Designing a nanobody against an FAD-dependent oxidoreductase

How does a small antibody domain grip a surface where helices meet strands, and where nonpolar side chains lie among polar and charged ones? Covering nonpolar groups releases water, but a polar group that loses its water needs a new partner, and everything must fit without crowding. This is the problem posed by a site on an FAD-dependent oxidoreductase from Propionibacteriaceae. All structures and binding effects described here are computed, not measured in a laboratory.

The target sequence, possibly one domain of the enzyme: MTSKHFEAIIIGGGQAGLATAYYLLRAGVDTLVLDDQEDAGGAWRHVWPSMTLFSTAEFSSLPGKPMPAYEGFPPSDHVIDYLADYEQRYRIPVERPVHVDRVERVDGGYRLHAGDRSWTAPHVVAATGT

The starting nanobody, 113 residues long: DVQLVESGGGLVQPGGSLRLSCAASESISEFDVMAWYRQGPGEQRELVAVIITDELKVYADSVKGRFTISRDNAKNMVYLLMSNLRPEDTAVYYCNRLLGPPWGQGTQVTVSS

Predicted complex (target, then binder):
């Protein structure tokens, strides 16, 4: 079994995870996002259709790329499309689906496990919320 | 429901220094991304600095080389050491998780001759 090594690994491909990846990649940090969803959009793929953000698109943007304009509060599909576009725009390396089931302290950092797969990094970020 | 309380702001002359503190109501995990933001008069809140570890930090271009973010997880504290302050640094400063509502009241920093 061969482990892949990165400088930083982010667990979660939602808004917080992608924002973290954005800043790290701009700083030249070799970064991977591990996300347990099948597609981009994070938690927004699992809300009911009528659910919207509680802020306008203008004030809901991630760093670097504004959320496309929307009259009123954006629906979940608008947010999902935005997050997918964000990953592509900034070439954020995302492996999915990956459900990290254990994080083990090792010499020089951490080993992350998802079944038979593993990764190592000295820096790990937990970004599993929305 | 982590509450974050900012302190350490004040009135300072250009070129001066301040150290901001941020106290968390619950333990801060070594895997949490912590950040300082600021909001100037009539402006939107902007990111100032991000800390993952003592060895991995990211700064806004406008503060790079002048500000230092740090954390003490044993004390549930995050800090921002600000040096060589400029009038443009005048703002309310907030500490939070990256992209994290809710926001505290912040701490006012005023840089004026």
């Amino acid at each position: 079994m061969t482990s892949k090594h990165f400088e930083a690994i982010i667990i979660g491909g939602g808004q917080a995870g992608l924002a973290t990846a954005y800043y790290l990649l701009r700083a030249g940090v070799d970064t991977l996002v591990l996300d347990d969803q099948e597609d981009a959009g994070g938690a927004w793929r699992h809300v009911w259709p009528s659910m919207t953000l509680f802020s306008t698109a203008e004030f809901s943007s991630l760093p670097g790329k504004p959320m496309p304009a929307y009259e009123g509060f954006p629906p979940s599909d608008h947010v999902i499309d935005y997050l997918a576009d964000y990953e592509q725009r900034y070439r954020i390396p995302v492996e999915r689906p990956v459900h990290v089931d254990r994080v083990e302290r090792v010499d020089g950092g951490y080993r992350l496990h998802a079944g038979d797969r593993s990764w190592t990094a000295p820096h790990v970020v937990a970004a599993t919320g929305t | 429901d982590v509450q974050l309380v900012e302190s350490g702001g004040g009135l300072v002359q250009p070129g001066g220094s301040l150290r901001l503190s941020c106290a968390a109501s619950e333990s801060i995990s070594e895997f949490d991304v912590m950040a300082w933001y600021r909001q100037g008069p009539g402006e939107q809140r902007e990111l100032v600095a991000v800390i993952i570890t003592d060895e991995l930090k990211v700064y806004a271009d406008s503060v790079k080389g002048r500000f230092t973010i740090s954390r003490d997880n044993a004390k549930n504290m995050v800090y921002l050491l600000m040096s060589n302050l400029r009038p443009e640094d005048t703002a309310v400063y907030y500490c939070n998780r990256l992209l994290g509502p809710p926001w505290g009241q912040g701490t006012q920093v005023t840089v004026s001759s």

Numbering runs sequentially along each chain and follows no antibody scheme. Every mutation is in the binder, whose binding loops are CDR1, CDR2 and CDR3. Each variant is made from and compared with the current lead, which at first is the starting design.

Leu56 in CDR2 rests against the target's Leu24 and His123. Suppose someone claims that L56E makes a better binder: should we agree? We should disagree, as it is predicted to bind far worse. No reliable bound arrangement emerges, probably because glutamate brings a charge to a spot where leucine covers nonpolar surface.

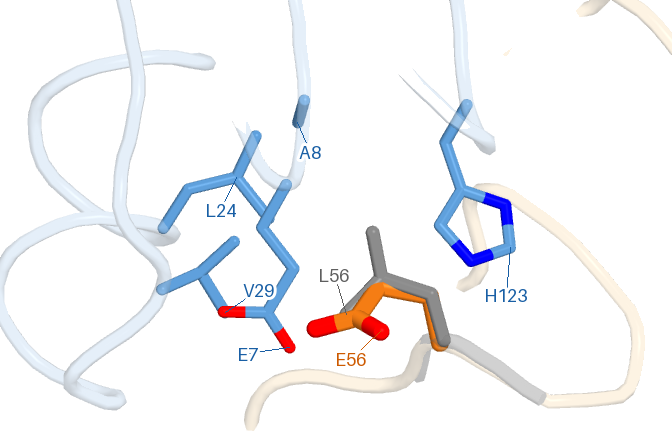
L56E is shown near the target's Leu24, Val29 and His123, with the old side chain gray, the new one orange and target residues blue. Here and below, any dashes link polar atoms that lie close in one sampled model; only those that persist from model to model count as bonds in the text.

T53L/L56T changes that same leucine along with nearby Thr53, which touches the target's His123 and forms a hydrogen bond with it. Should this pair be avoided? Yes, predicted binding drops sharply, and the binder cannot be placed with confidence. A leucine side chain cannot make the hydrogen bond, and threonine at 56 offers less nonpolar surface, so either change could be responsible.

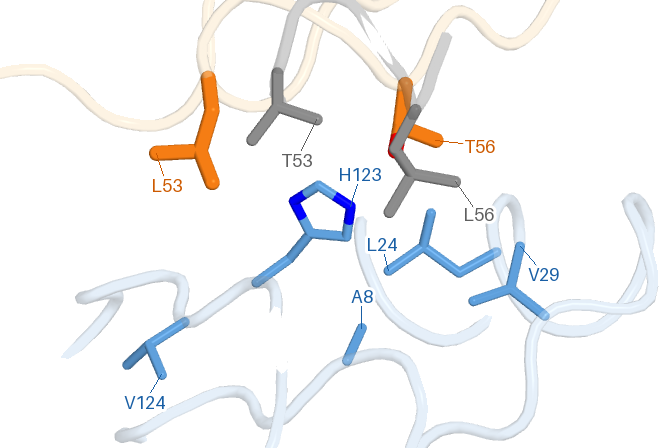
T53L/L56T is shown with the target's Leu24, Val29 and His123.

Leu98 in CDR3 lies on the target's helical residues Ala19, Thr20 and Tyr23. Is the L98I version a better binder than the current lead? Yes, it is predicted to be the better binder. Ile98 meets the target's Ala16 and Tyr23, and the binder's Val58 gains a contact with the target's Ala27. Isoleucine branches closer to the backbone, which may let the binder settle differently along the helix. L98I is carried forward.

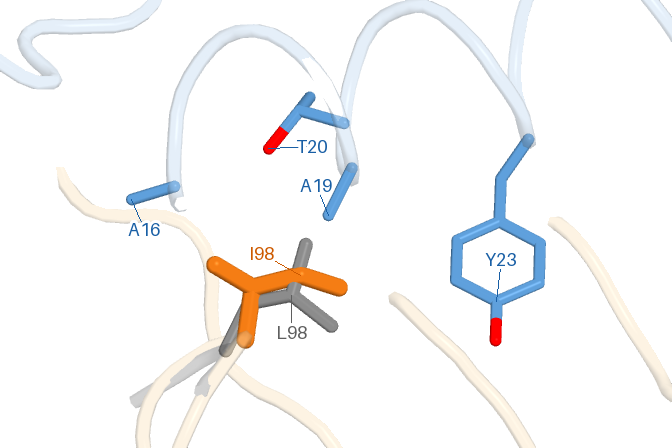
L98I is shown with the target's Ala16, Ala19, Thr20 and Tyr23.

Glu30 in CDR1 forms a salt bridge with the target's Arg105 and a hydrogen bond with its Tyr110. E30Y/I98L replaces it and also reverts Ile98, beside the target's Ala16 and Tyr23. Would this variant bind more weakly than the current lead, or more strongly? Much more weakly, by prediction, with no dependable complex. It differs from the starting design only by E30Y, so the loss of glutamate's polar partnerships is the likely cause.

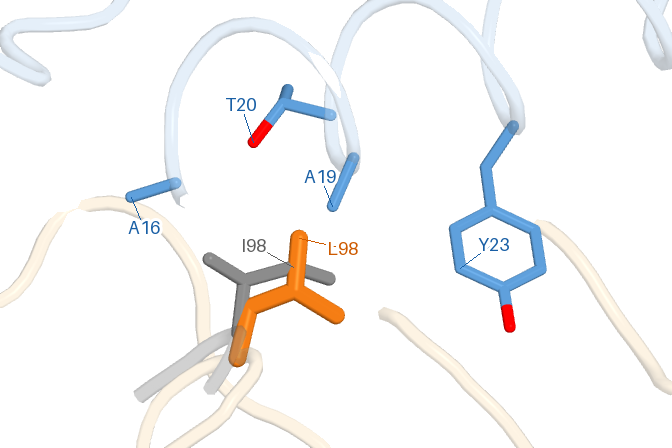
I98L is shown with the target's Ala16, Ala19, Thr20 and Tyr23.

In the current lead, Val50 in CDR2 only grazes the target's Tyr23, while Leu99 in CDR3 nestles among the target's Gln15, Ala16, Ala19 and Leu62. Might V50W/L99I be expected to bind more poorly? Yes, much poorer binding is expected. Trp50 reaches the target's Thr20, Tyr23 and Leu24, but Ile99 keeps only Ala19. The binder's Val58 and Ile98 also lose the target's Ala27 and Tyr23, respectively. The large ring may push its neighbors out of position, though this pair does not separate the two mutations.

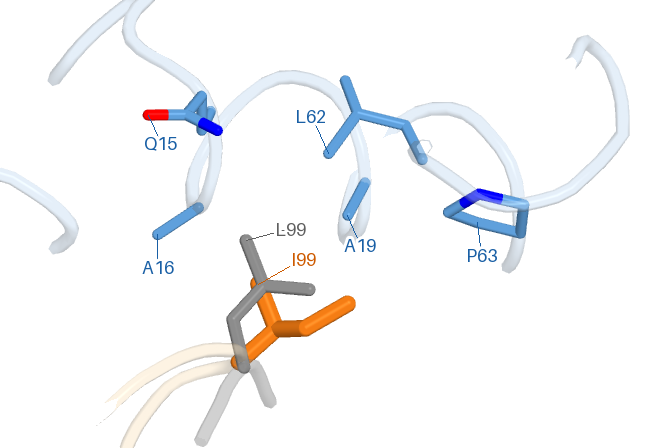
L99I is shown with the target's Gln15, Ala16, Ala19 and Leu62.

E30D/L56K alters Glu30, partner of the target's Arg105 and Tyr110, and Leu56, which now touches the target's Leu24, Val29 and His123. Does the claim that this variant is a better binder hold up? It does not; computed binding is far worse, and no convincing complex forms. Aspartate keeps the charge but may lack the reach, while lysine puts a charge on a largely nonpolar patch. Either or both could matter.

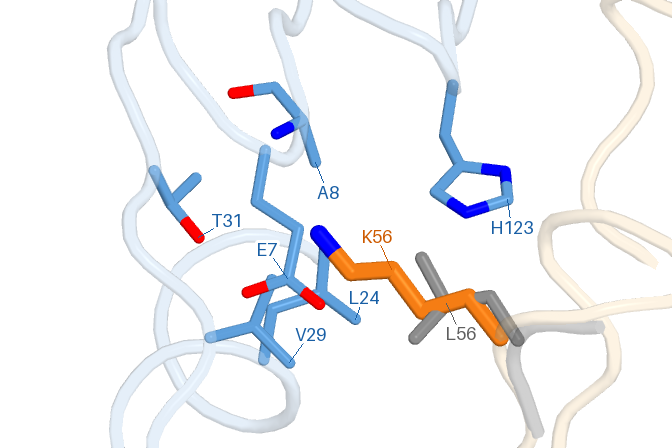
L56K, laid onto the earlier design's pose, is shown with the target's Leu24, Val29 and His123.

L56I/V58M changes two CDR2 residues: Leu56, on the target's Leu24, Val29 and His123, and Val58, on its Ala27. Is this combination one to avoid? Yes, modelled binding falls steeply. Ile56 loses Val29, and Met58 lies on the target's Tyr23 instead of Ala27. The binder's Gln44 and Glu55 pick up the target's Phe59 and His123, but its Ile52 leaves the target's Val125 and its Thr53 loses the hydrogen bond to His123. Even these conservative changes seem, together, to shift the loop.

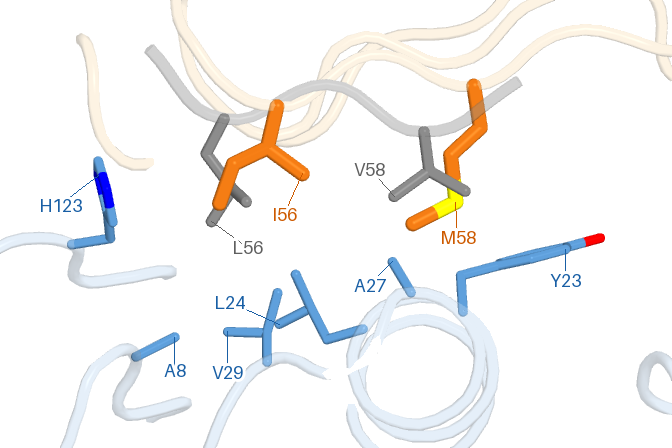
L56I/V58M is shown with the target's Tyr23, Leu24, Ala27, Val29 and His123.

E30W/L99W puts tryptophan in place of both the glutamate paired with the target's Arg105 and the leucine beside its Gln15, Ala16, Ala19 and Leu62. Is this version better than the current lead? No, it is predicted to be a far poorer binder, with no well-defined position on the target. The missing salt bridge and crowding at the helix are both plausible causes.

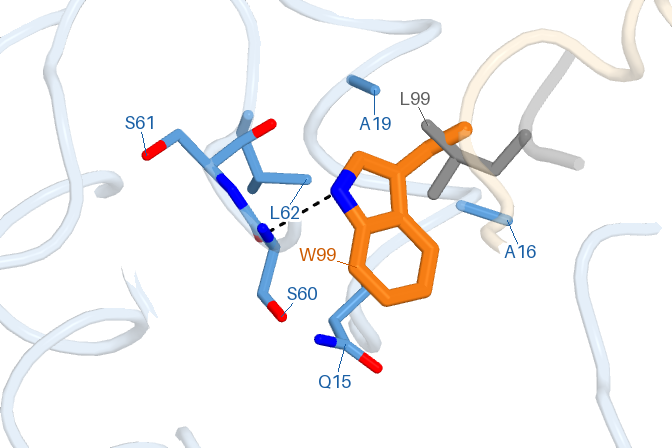
L99W is shown with the target's Gln15, Ala16, Ala19 and Leu62.

Ile52 in CDR2 spans the target's Leu24 and Val125, and Leu56 covers its Leu24, Val29 and His123. Would I52L/L56M bind more weakly or more strongly? More weakly, according to the prediction. Both new residues keep those partners, and Met56 even adds the target's Glu7, so the contacts do not explain the decline.

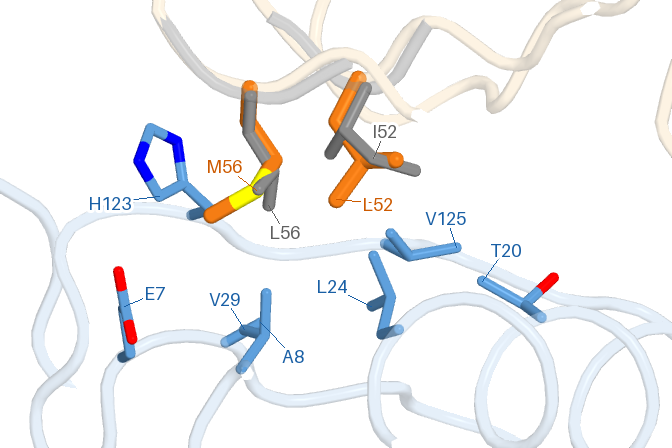
I52L/L56M is shown with the target's Glu7, Leu24, Val29, His123 and Val125.

I98K/L99I changes adjacent CDR3 residues: Ile98, on the target's Ala16 and Tyr23, and Leu99, on its Gln15, Ala16, Ala19 and Leu62. Might this variant bind more poorly? No, predicted binding is similar, and the current lead stays. Lys98 just brushes Ala16, while Ile99 touches Ala19 and Tyr23. These sparser contacts do not account for the tie, which suggests that this loop has some room for variation.

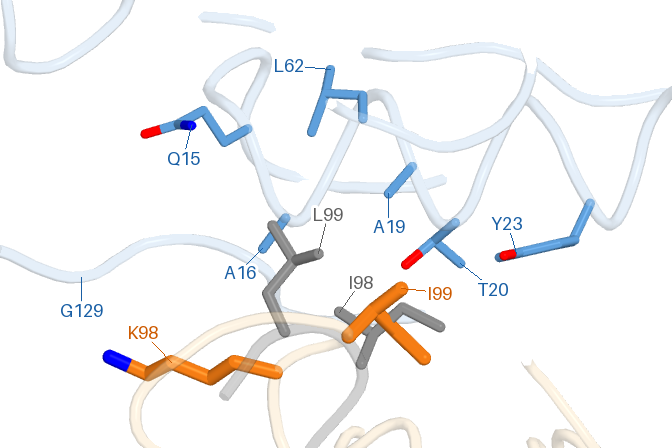
I98K/L99I is shown with the target's Ala16, Ala19, Tyr23 and Leu62.

L99D changes only Leu99, the neighbor of the target's Gln15, Ala16, Ala19 and Leu62. Should we agree with a claim that it improves on the current lead? No, it is predicted to bind far worse. Asp99 retains only Ala16, and the binder's Ile52 parts from the target's Val125. A short, charged side chain is probably costly to bury against this mostly nonpolar surface.

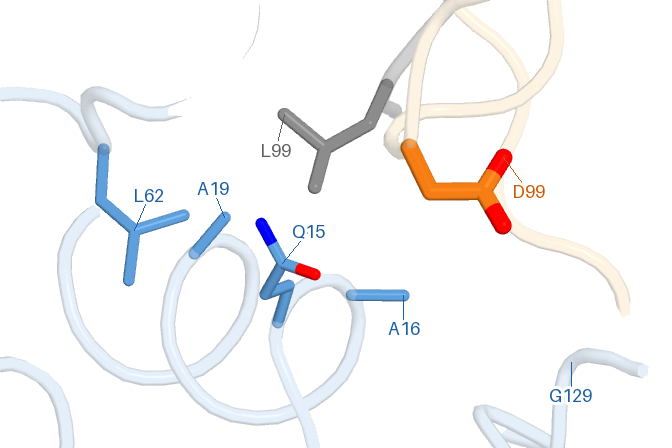
L99D is shown with the target's Gln15, Ala16, Ala19 and Leu62.

L56A puts alanine where leucine meets the target's Leu24, Val29 and His123. Should it be avoided? Yes, expected binding drops a long way, and no trustworthy arrangement is found. Alanine adds neither charge nor bulk, which suggests that the interface depends on the space leucine fills.

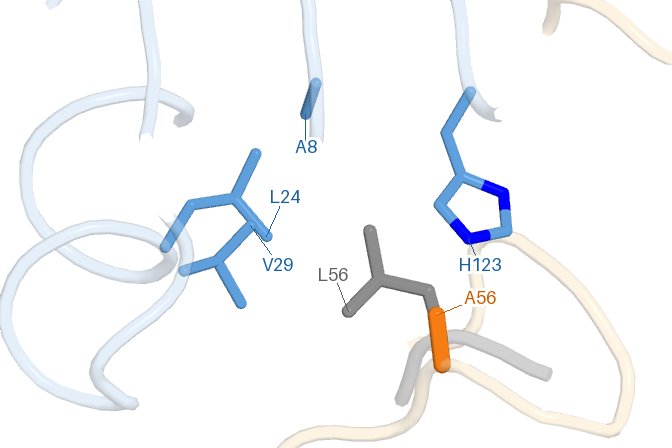
L56A is shown with the target's Ala8, Leu24, Val29 and His123.

L56F/V58N brings an aromatic ring to the same patch and an amide in place of the valine on the target's Ala27. Is this the better binder? No, it is computed to be far poorer, and its placement is uncertain. Phenylalanine may be too large, or asparagine too polar, but their effects cannot be told apart.

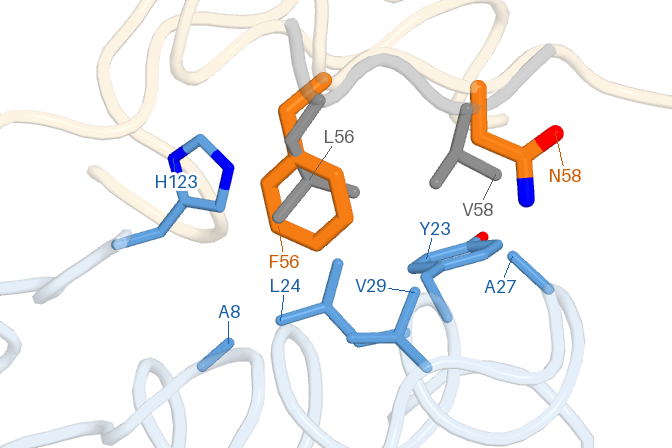
L56F/V58N is shown with the target's Leu24, Ala27, Val29 and His123.

Phe31 in CDR1 sits among the target's Val103, Tyr110, Val124 and Ala126, and its backbone forms a hydrogen bond with that of Ala126. Would F31W weaken binding or strengthen it? It is predicted to weaken it greatly. Trp31 keeps only Val124, and both the backbone bond and the bond from the binder's Thr53 to the target's His123 disappear. The larger ring probably keeps the binder from seating closely against the strands.

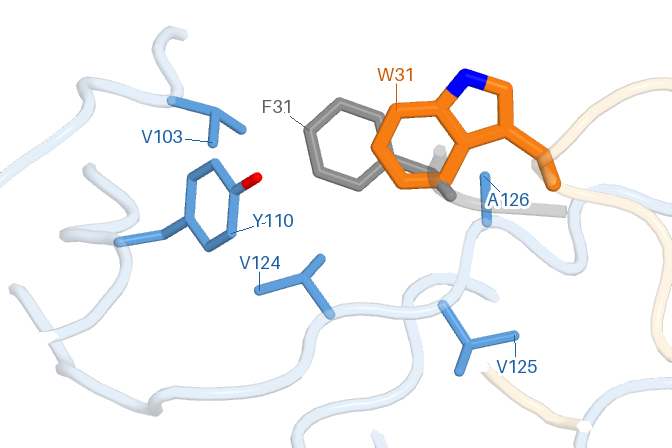
F31W is shown with the target's Val103, Tyr110, Val124 and Ala126.

L99N offers a neutral amide where leucine contacts the target's Gln15, Ala16, Ala19 and Leu62. Might we expect poorer binding? Yes, much poorer binding is predicted. Asn99 finds no lasting contact, and the binder's Ile52 and Val58 lose the target's Val125 and Ala27. Taken with L99D, this suggests that the trouble goes beyond charge and that the position needs nonpolar surface.

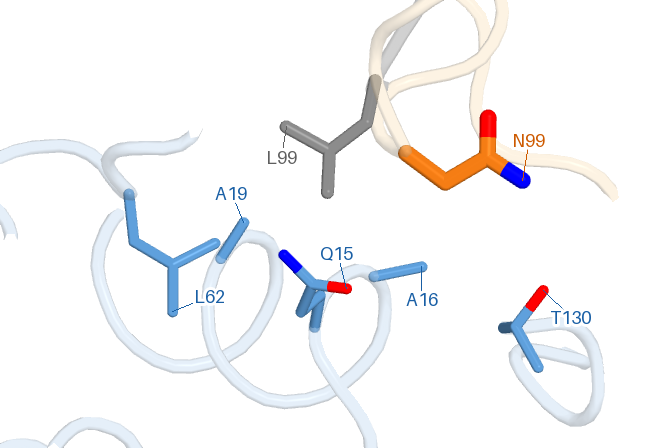
L99N is shown with the target's Gln15, Ala16, Ala19 and Leu62.

E30G/V50H replaces the glutamate that bonds to the target's Arg105 and Tyr110 and the valine that skims its Tyr23. Is it fair to claim that this variant binds better? No, it is modelled as far worse, without a credible complex. Glycine removes the salt bridge and may loosen CDR1, while histidine may fit poorly beside the helix. Neither effect is isolated here.

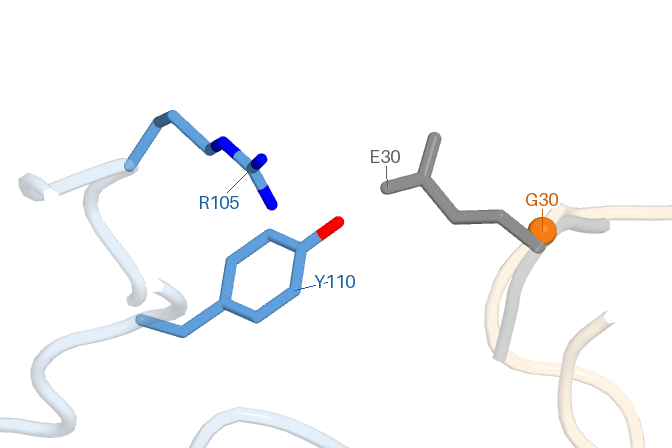
E30G is shown with the target's Arg105 and Tyr110.

T53D/L99I changes Thr53, hydrogen-bonded to the target's His123, and Leu99, against its Gln15, Ala16, Ala19 and Leu62. Should this pair be avoided? No, it boosts predicted binding, and both mutations are kept. Asp53 preserves the contact and hydrogen bond with His123, while Ile99 touches Gln15 and Ala16. A carboxylate may be a better partner for histidine, but neither mutation is tested alone, so the credit belongs to the pair.

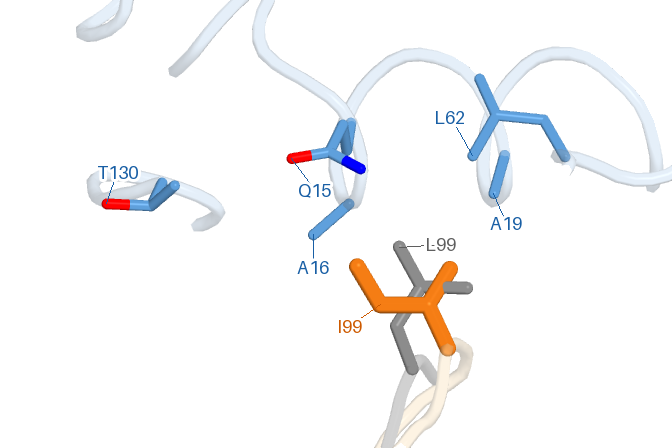
L99I is shown with the target's Gln15, Ala16, Ala19 and Leu62.

The best design overall carries T53D/L98I/L99I. It is predicted to bind better than the starting nanobody, with moderate confidence in its modelled interface.

Its sequence is: DVQLVESGGGLVQPGGSLRLSCAASESISEFDVMAWYRQGPGEQRELVAVIIDDELKVYADSVKGRFTISRDNAKNMVYLLMSNLRPEDTAVYYCNRIIGPPWGQGTQVTVSS

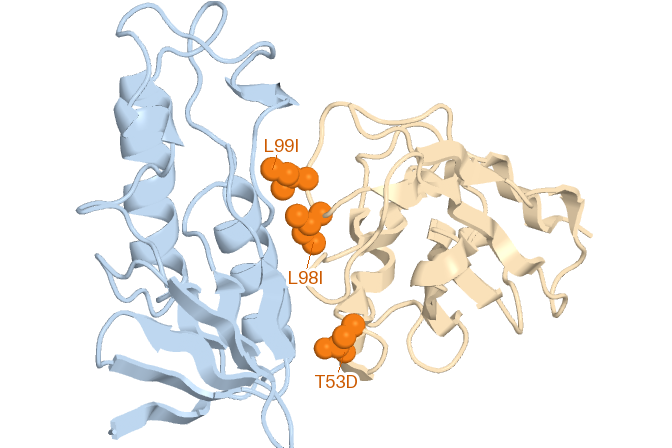
The whole final complex is shown with the target pale blue, the binder pale orange and the T53D/L98I/L99I side chains as orange spheres.

The predictions favor closely fitted nonpolar side chains supported by a few polar bonds. In CDR1, they favor Glu30 for the target's Arg105 and Tyr110, and Phe31 against its strands, with a backbone bond to its Ala126. In CDR2, they favor Leu56 on the target's Leu24, Val29 and His123, flanked by Ile52 and Val58, and a hydrogen-bonding side chain at 53, aspartate in the best design. The binder's Val33 and Leu47 also touch the target, at Val125 and Tyr23, but are never varied. In CDR3, isoleucines at 98 and 99 suit the target's helix, although lysine at 98 is tolerated alongside Ile99.

The predictions argue most directly against shrinking Leu56 or making it acidic, enlarging Phe31, or placing a small polar residue at 99. Every variant that replaces Glu30 also fares badly. On the less certain evidence of paired mutations, bulky rings at 50 and 99 are best avoided too.